# Shaping a minibinder against an Aquimarina DUF1801 protein

Let's begin with the surface our binder covers. The target is a DUF1801 domain-containing protein from Aquimarina, and the site runs from a helical face, where aromatic and aliphatic side chains sit among charged ones, across to a set of strands and their loops.

Here is the target: MSSRDRYTEIINGMKSDDKQLQWHTMVKWCTLWIDVEKKELKPLLELIKECKEVGFWECYYPSQSHYALGLSLGKNYDERYNLPMVYIRYNADKNNFDVQYQKGQGGETTRVDCGSKLSENHFKSITHWLGDKKNNSRDPENE

And here is the starting minibinder, 65 residues long: LHLDPKAKEIIEAVVRYAVSRGEPPEEAARKALDAVSREFERPSPSHDGAFEVAIRVFIRLADAQ

This is the structural model for those sequences.
Amino acid sequence: MSSRDRYTEIINGMKSDDKQLQWHTMVKWCTLWIDVEKKELKPLLELIKECKEVGFWECYYPSQSHYALGLSLGKNYDERYNLPMVYIRYNADKNNFDVQYQKGQGGETTRVDCGSKLSENHFKSITHWLGDKKNNSRDPENE
Amino acid sequence: LHLDPKAKEIIEAVVRYAVSRGEPPEEAARKALDAVSREFERPSPSHDGAFEVAIRVFIRLADAQ
């Protein structure tokens, strides 16, 4: 019925422990913004769908900050607080994605400009940064 | 949630004004997120989830009117 009901559904979906439901909720969130005001988010919606094709829906939990897609191994804020983070932001003025690699806890951020679409190498770099589970013992020789 | 106190302050102020103007929840949340984005230069765990906070604040304040 109302926009209020749609927002409640999004809030409940993001609070779920179900990884697939969280990803579907991110699709709903991005679609809502495109429908009502933020048409410039269409490339971000396509990126979210592309994440499914490259396997990120099975590997990572999504979040959002600044209309950017966040990626982590942690299922909620408490788990993510000390884990590596990636934020992927679409900048409509420049038709450019940037990827921000963060250590968590508001730590140092490295930003990479990716152009109008992320390449295979960009997705591989994200996987390298995040790992495949909560294993944060990074091998210093892996560059 | 580990939301930065400044982000919470901004959201509360922006949403309160939007509710008093009769604005719909998506407009209030957009304005709140835009204001947080101006205060914090980049995405960060410190204000991740501000969207949920903005909507909860909206619902609370709209129900009080």

The binder meets this surface mainly with its second and third helices and the loop connecting them. A script picks the swaps, always in the binder, and each candidate is built from and compared with the best design so far, the incumbent. All the structures and binding outcomes here are computed rather than measured.

## 1. Leu33Met and Pro43Leu

Leu33, in helix 2, touches target Tyr67. Pro43, in the connecting loop, nestles among target Ser65, His66, Ala68, Tyr87 and Gln100, its backbone hydrogen-bonded to Gln102.

This candidate is predicted to bind worse. It cannot be placed reliably, so we have no new contacts to read. Proline's ring restrains the backbone, and losing it may loosen the loop.

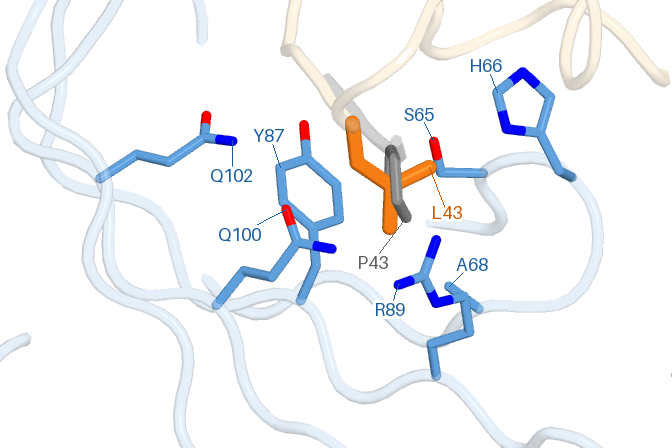
Pro43Leu near target Ser65, His66 and Tyr87, with the old side chain gray, the new one orange and target residues blue. Here and below, any dashes link polar atoms that lie close in one sampled model; a bond that most other predictions lack is treated as absent in the text.

## 2. Phe40Ile and Pro43Ala

Both swaps fall in that loop, where Phe40 makes a backbone hydrogen bond to target His66 and Pro43 occupies its niche.

Predicted binding is far weaker, and the binder's position becomes uncertain. Isoleucine can offer the same backbone bond, so I suspect the missing proline more.

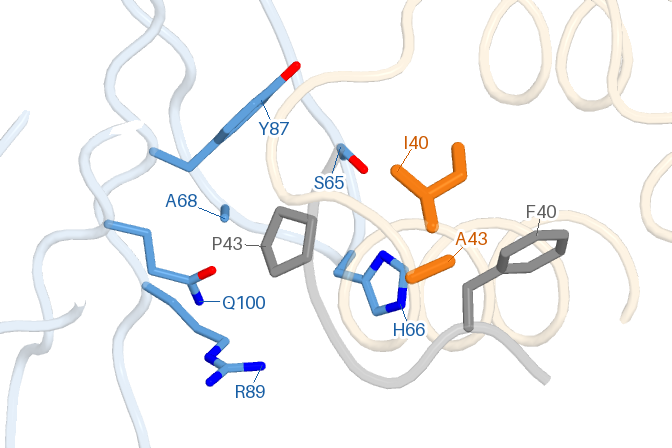
Pro43Ala and Phe40Ile, laid onto the incumbent's pose near target His66 and Tyr87.

## 3. Glu27Thr and Asp34Met

In helix 2, Glu27 has no steady partner, while Asp34 forms a salt bridge with target Lys38.

The pair underperforms in silico and yields no dependable complex. Methionine cannot pair charges with lysine, which may be the cost.

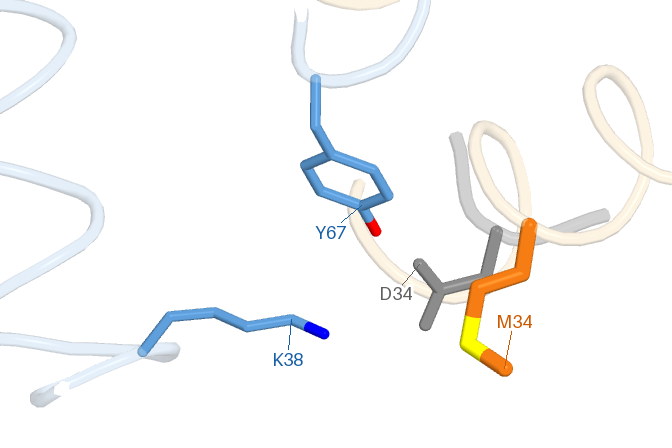
Asp34Met beside target Lys38 and Tyr67.

## 4. Ser37Ile and Ile55Thr

Ser37, in helix 2, rests against target His66. Ile55, in helix 3, lies on target Tyr7 and Ile11.

This is expected to be a much weaker binder, with no clear placement. Perhaps the starting interface cannot spare the hydrophobic surface that threonine gives up.

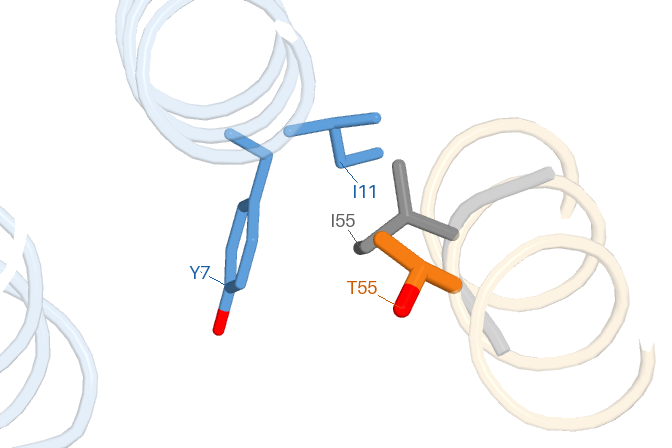
Ile55Thr beside target Tyr7 and Ile11.

## 5. Pro25Leu and Glu41Pro

Pro25, in helix 2, contacts target Tyr7. Glu41, in the loop, only grazes target His66 and Arg89.

Predicted binding is far stronger, and we carry both swaps forward. Leu25 reaches target Arg4 as well as Tyr7, while Pro41 remains peripheral. Elsewhere, binder Arg42 gains a hydrogen bond to the backbone of target Gly107, and binder Asp48 loses one to target Ser63. Leucine may cover the helical face better, and proline may stiffen the loop, but we cannot separate their effects.

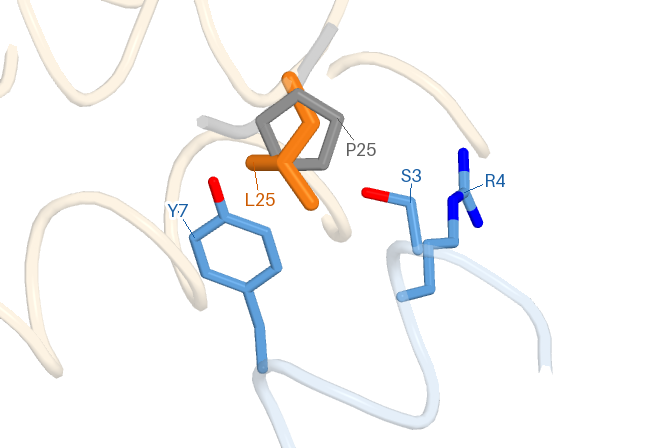
Pro25Leu with target Ser3, Arg4 and Tyr7.

## 6. His2Arg and Arg42Asp

His2, near the binder's N-terminus, touches target Tyr77 and hydrogen-bonds to Asp78. Loop residue Arg42 bonds to target Gly107 and Thr109.

Predicted binding hardly changes, so the incumbent stays. Arg2 sits near the like charge of target Lys15, and Asp42 makes a backbone bond to target His66. Neither original side chain looks essential.

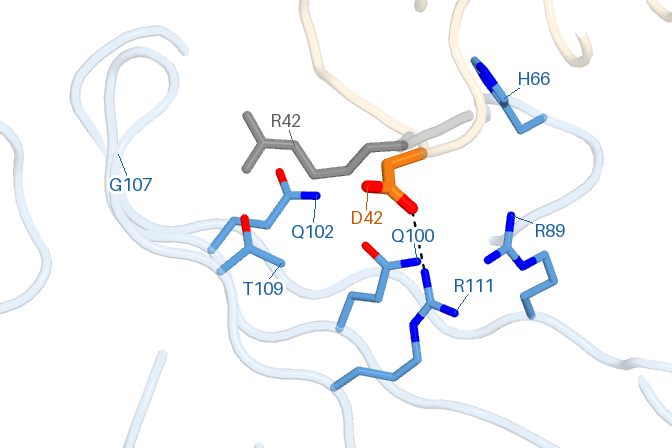
Arg42Asp with target His66, Gly107 and Thr109.

## 7. Pro43Tyr and Phe51Leu

Pro43 sits by target His66 and Tyr87. Phe51, in helix 3, meets a hydrophobic patch of target Tyr7, Ile10, Ile11, Trp29, Leu32 and Trp33.

The candidate is predicted to bind far worse, and no trustworthy arrangement emerges. Tyrosine may crowd the proline's niche, and leucine may underfill the patch.

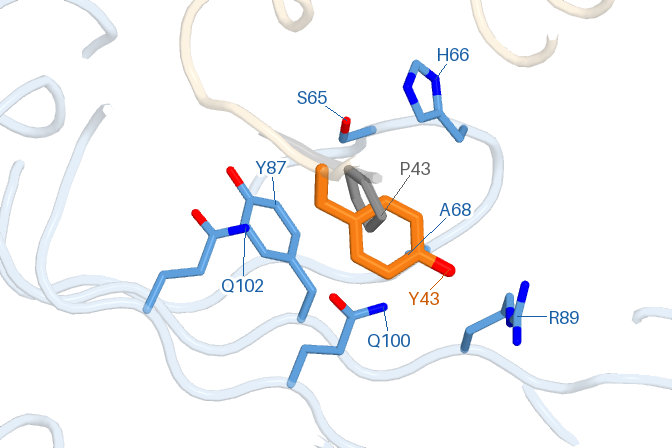
Pro43Tyr among target Ser65, His66, Tyr87 and Gln100.

## 8. Ser37Ile and Ile55Thr

This pair returns, now alongside Leu25 and Pro41. As before, Ser37 touches target His66, and Ile55 touches target Tyr7 and Ile11.

It outperforms the incumbent in silico, and both swaps stay. Ile37 spans target His66 and Tyr67, while Thr55 keeps only Ile11. Added nonpolar contact with those rings plausibly helps. Notice that identical swaps give opposite outcomes in candidates 4 and 8, so the surrounding sequence matters.

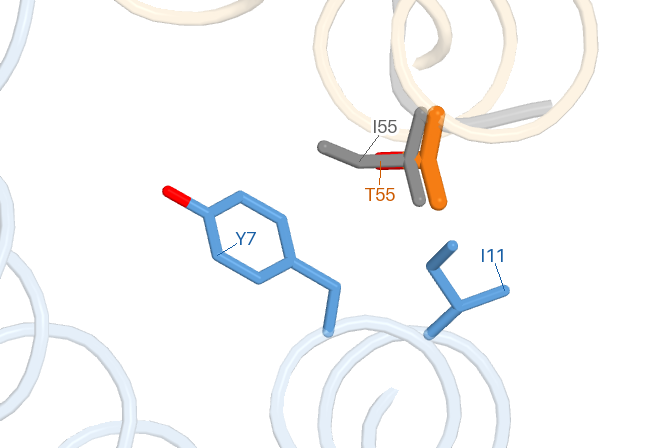
Ile55Thr next to target Tyr7 and Ile11.

## 9. Phe40Gln and Asp48Glu

Loop residue Phe40 holds target His66 through its backbone. Asp48, in helix 3, forms a salt bridge with target Arg80.

The combination is predicted to improve binding and becomes the incumbent. Gln40 preserves the backbone bond. Glu48 keeps the salt bridge, hydrogen-bonds to target Ser63 and Tyr87, and leans on Gln64. Its extra methylene probably helps it reach these partners together, though Gln40 may contribute. Binder Thr55 also picks up target Tyr7.

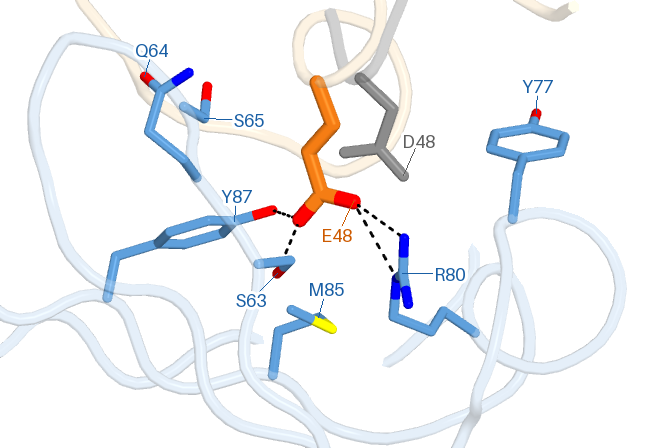
Asp48Glu among target Ser63, Gln64, Arg80 and Tyr87.

## 10. Arg30Glu and Ser44Arg

Arg30, in helix 2, lies along target Glu37 and Lys39. Loop residue Ser44 makes backbone bonds to target Ser65 and Tyr87.

Predicted binding is much weaker, leaving the geometry unresolved. Glutamate could repel target Glu37, and arginine may be too bulky where the loop approaches so closely.

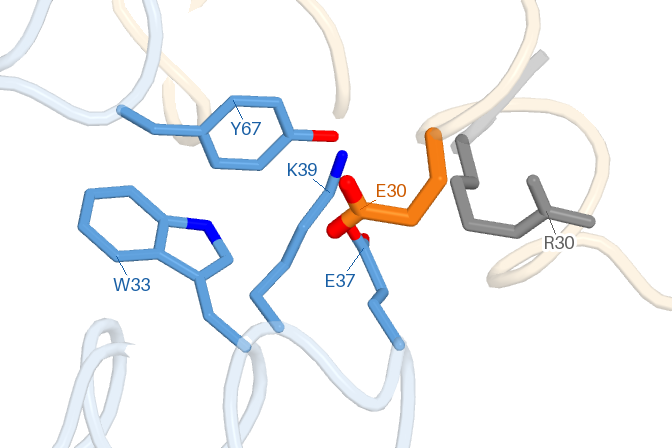
Arg30Glu, laid onto the incumbent's pose near target Glu37 and Lys39.

## 11. Ile37Met and Pro41Gly

Ile37 sits against target His66 and Tyr67, while Pro41 just brushes target His66 and Arg89.

This candidate underperforms badly in silico, without a reliable binding mode. Glycine may make the loop too flexible, and methionine may fit the rings less snugly than isoleucine.

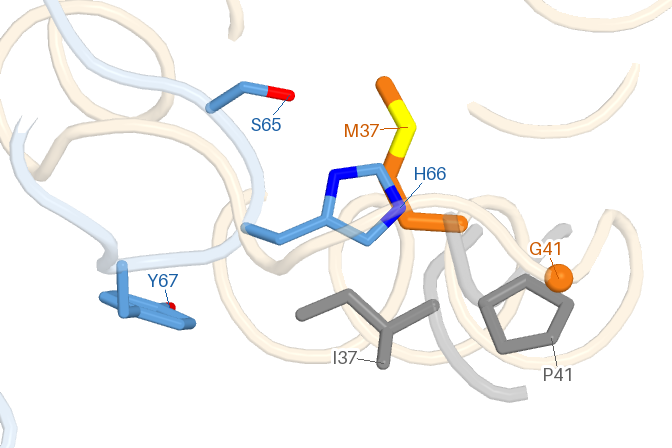
Ile37Met and Pro41Gly, overlaid on the incumbent's pose beside target His66 and Tyr67.

## 12. Glu26Arg and Arg42Gly

Glu26, in helix 2, hydrogen-bonds to target Ser3 and contacts Tyr7 and Val36. Arg42 bonds to target His66 and Gly107.

The result is expected to be a far weaker binder. Arg26 only skims target Tyr7 and Val36, and Gly42 scarcely reaches target Ser65 and His66. Since position 42 tolerates aspartate in candidate 6, the likelier causes are the lost Ser3 bond or glycine's flexibility.

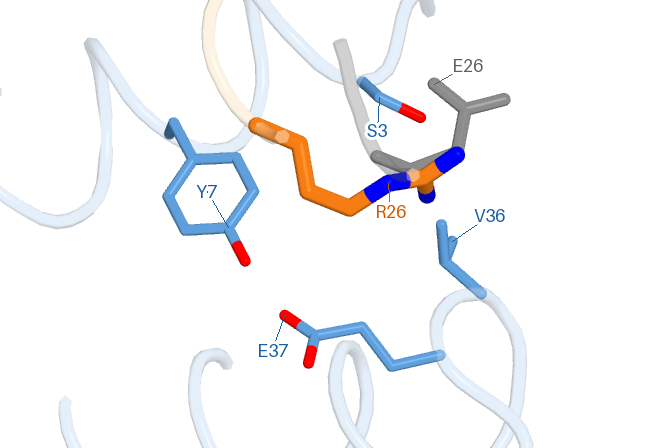
Glu26Arg with target Ser3, Tyr7 and Val36.

## 13. Pro43Gln and Asp63Glu

Pro43 fills its niche by target Tyr87, and Asp63, late in helix 3, forms a salt bridge with target Arg4.

The pair is predicted to impair binding severely, and its contacts cannot be assigned. Glutamate preserves the negative charge, so suspicion falls mainly on replacing the proline.

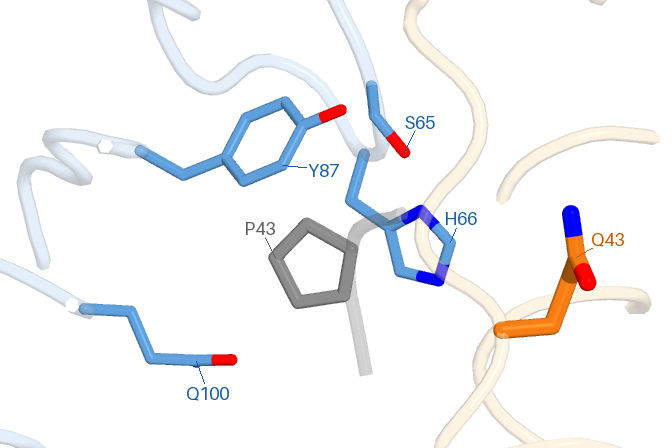
Pro43Gln, laid onto the incumbent's pose among target Ser65, His66, Tyr87 and Gln100.

## 14. Arg42Thr and Pro43His

These are loop neighbours: Arg42 bonds to target His66 and Gly107, and Pro43 contacts target Ser65, His66, Tyr87 and Gln100.

Predicted binding is far weaker, with no convincing placement. Histidine has a ring, but not one that ties back to the backbone, so the loop may lose its shape.

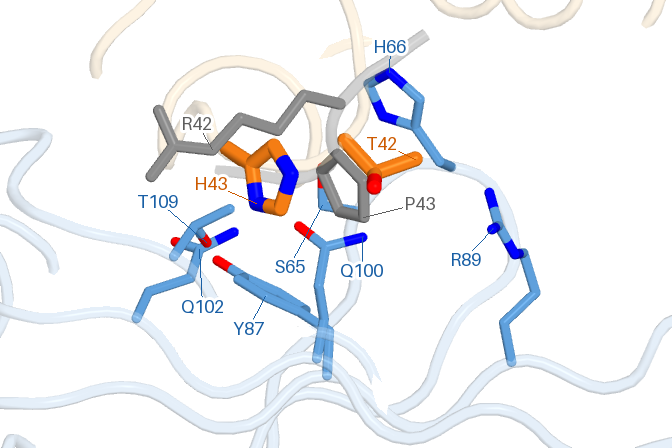
Pro43His and Arg42Thr, overlaid on the incumbent's pose near target His66, Tyr87 and Thr109.

## 15. Asp34Tyr and Phe51Gln

Asp34 now pairs with target Lys39, and Phe51 covers target Tyr7, Ile10, Ile11 and Trp29.

This candidate is predicted to bind much worse, and its complex is too uncertain to interpret. It removes a salt-bridging charge and offers a polar amide to a hydrophobic patch; either could be responsible.

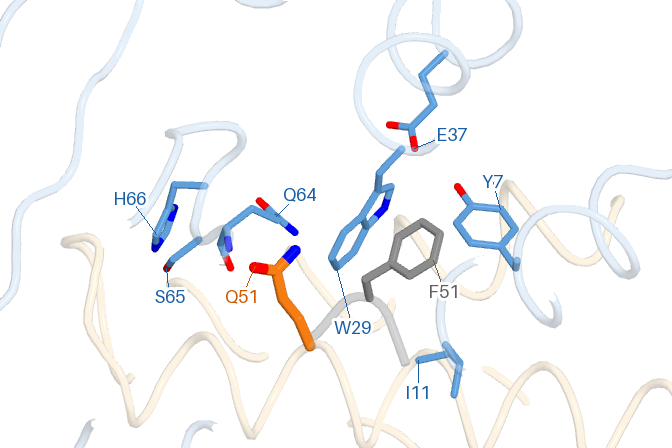
Phe51Gln with target Tyr7, Ile11 and Trp29.

## 16. Leu33Tyr and Thr55Ile

Leu33 touches target Tyr67, and Thr55 touches target Tyr7 and Ile11.

Predicted binding is weaker. Tyr33 keeps target Tyr67 and adds a hydrogen bond to Gln64, while Ile55 retains threonine's partners. Binder Glu48 loses touch with target Gln64, hinting at competition, but the contacts don't clearly explain the result.

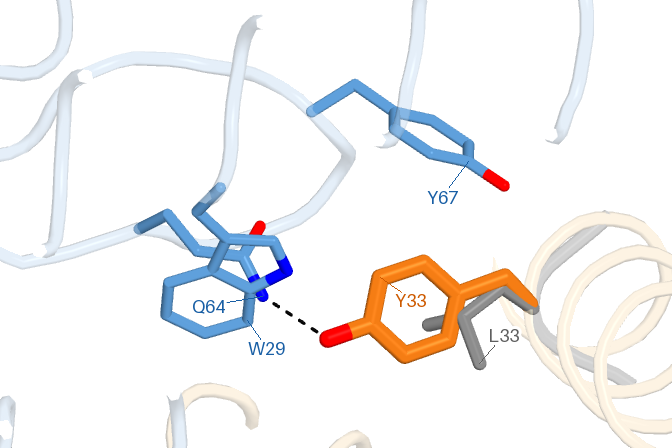
Leu33Tyr beside target Trp29, Gln64 and Tyr67.

## 17. Ser44Gly and Glu48Gly

Ser44 bonds through its backbone to target Ser65 and Tyr87. Glu48 engages target Ser63, Gln64, Arg80 and Tyr87.

In silico, this candidate underperforms by a wide margin and has no well-defined position. Glycine cannot replace the glutamate's polar network, and it may also destabilize the turn into helix 3.

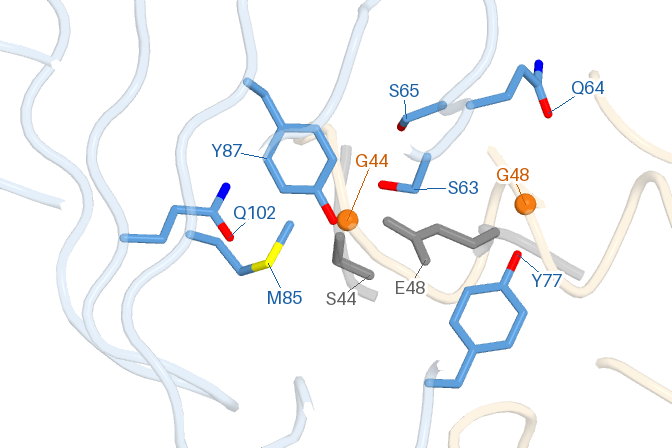
Glu48Gly and Ser44Gly with target Ser63, Ser65 and Tyr87.

## 18. Leu33Ile and Gln40Ser

Leu33 rests on target Tyr67, and Gln40 makes the backbone bond to target His66.

The candidate is predicted to bind about equally well, and we keep the incumbent. Ile33 touches target Trp33 and Tyr67, and Ser40 retains the bond. Binder Asp34 trades its salt bridge with target Lys39 for a hydrogen bond to Tyr67. Each new residue apparently does its predecessor's job.

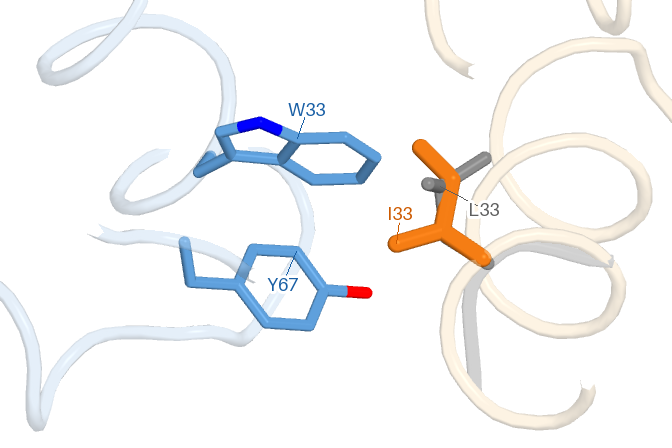
Leu33Ile beside target Trp33 and Tyr67.

## 19. Ile37Phe and Pro43Leu

Ile37 contacts target His66 and Tyr67, while Pro43 sits among target Ser65, His66, Tyr87 and Gln100.

This is expected to be a much weaker binder, and no credible complex emerges. Phenylalanine may be too large, and leucine again removes the proline's restraint.

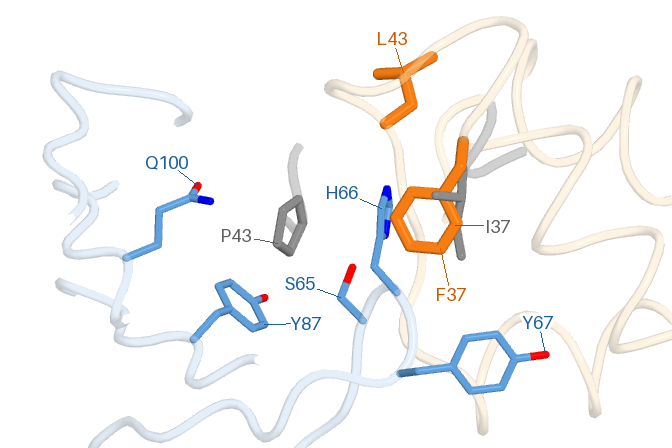
Pro43Leu and Ile37Phe, laid onto the incumbent's pose near target His66, Tyr67 and Tyr87.

## What this target wants

The overall best is candidate 9, which carries Pro25Leu, Ser37Ile, Phe40Gln, Glu41Pro, Asp48Glu and Ile55Thr. It is predicted to bind far better than the start, and its interface is modelled with confidence.

Here is its sequence: LHLDPKAKEIIEAVVRYAVSRGEPLEEAARKALDAVIREQPRPSPSHEGAFEVATRVFIRLADAQ

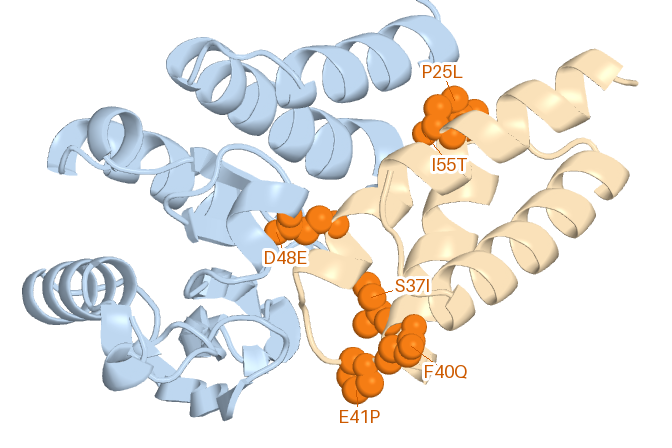
The whole final complex, with the target pale blue, the binder pale orange and side chains that differ from the start as orange spheres.

Because the swaps come in pairs, preferences at single positions remain inferences. Against the target's helical face, the predictions favor an aromatic Phe51 on the patch around target Tyr7, Ile11 and Trp29, with hydrophobic Leu25 nearby. They favor acidic binder residues at the edges, with Glu26 meeting target Ser3 and Asp34 facing a target lysine.

Against the strands and loops, they favor a restrained binder loop containing Pro41 and Pro43, a small Ser44, and Glu48 reaching target Ser63, Arg80 and Tyr87. Branched Ile37 on target His66 and Tyr67, together with Thr55, is favored once Leu25 and Pro41 are present. Binder positions 40 and 42 allow some variety where their backbone bonds survive, and position 33 suits leucine or isoleucine.

The predictions argue against glycine in or beside the connecting loop, charge reversals at binder positions 26 and 30, and a smaller or polar residue at 51. Most consistently, they favor keeping Pro43: every candidate that replaces it is predicted to bind worse.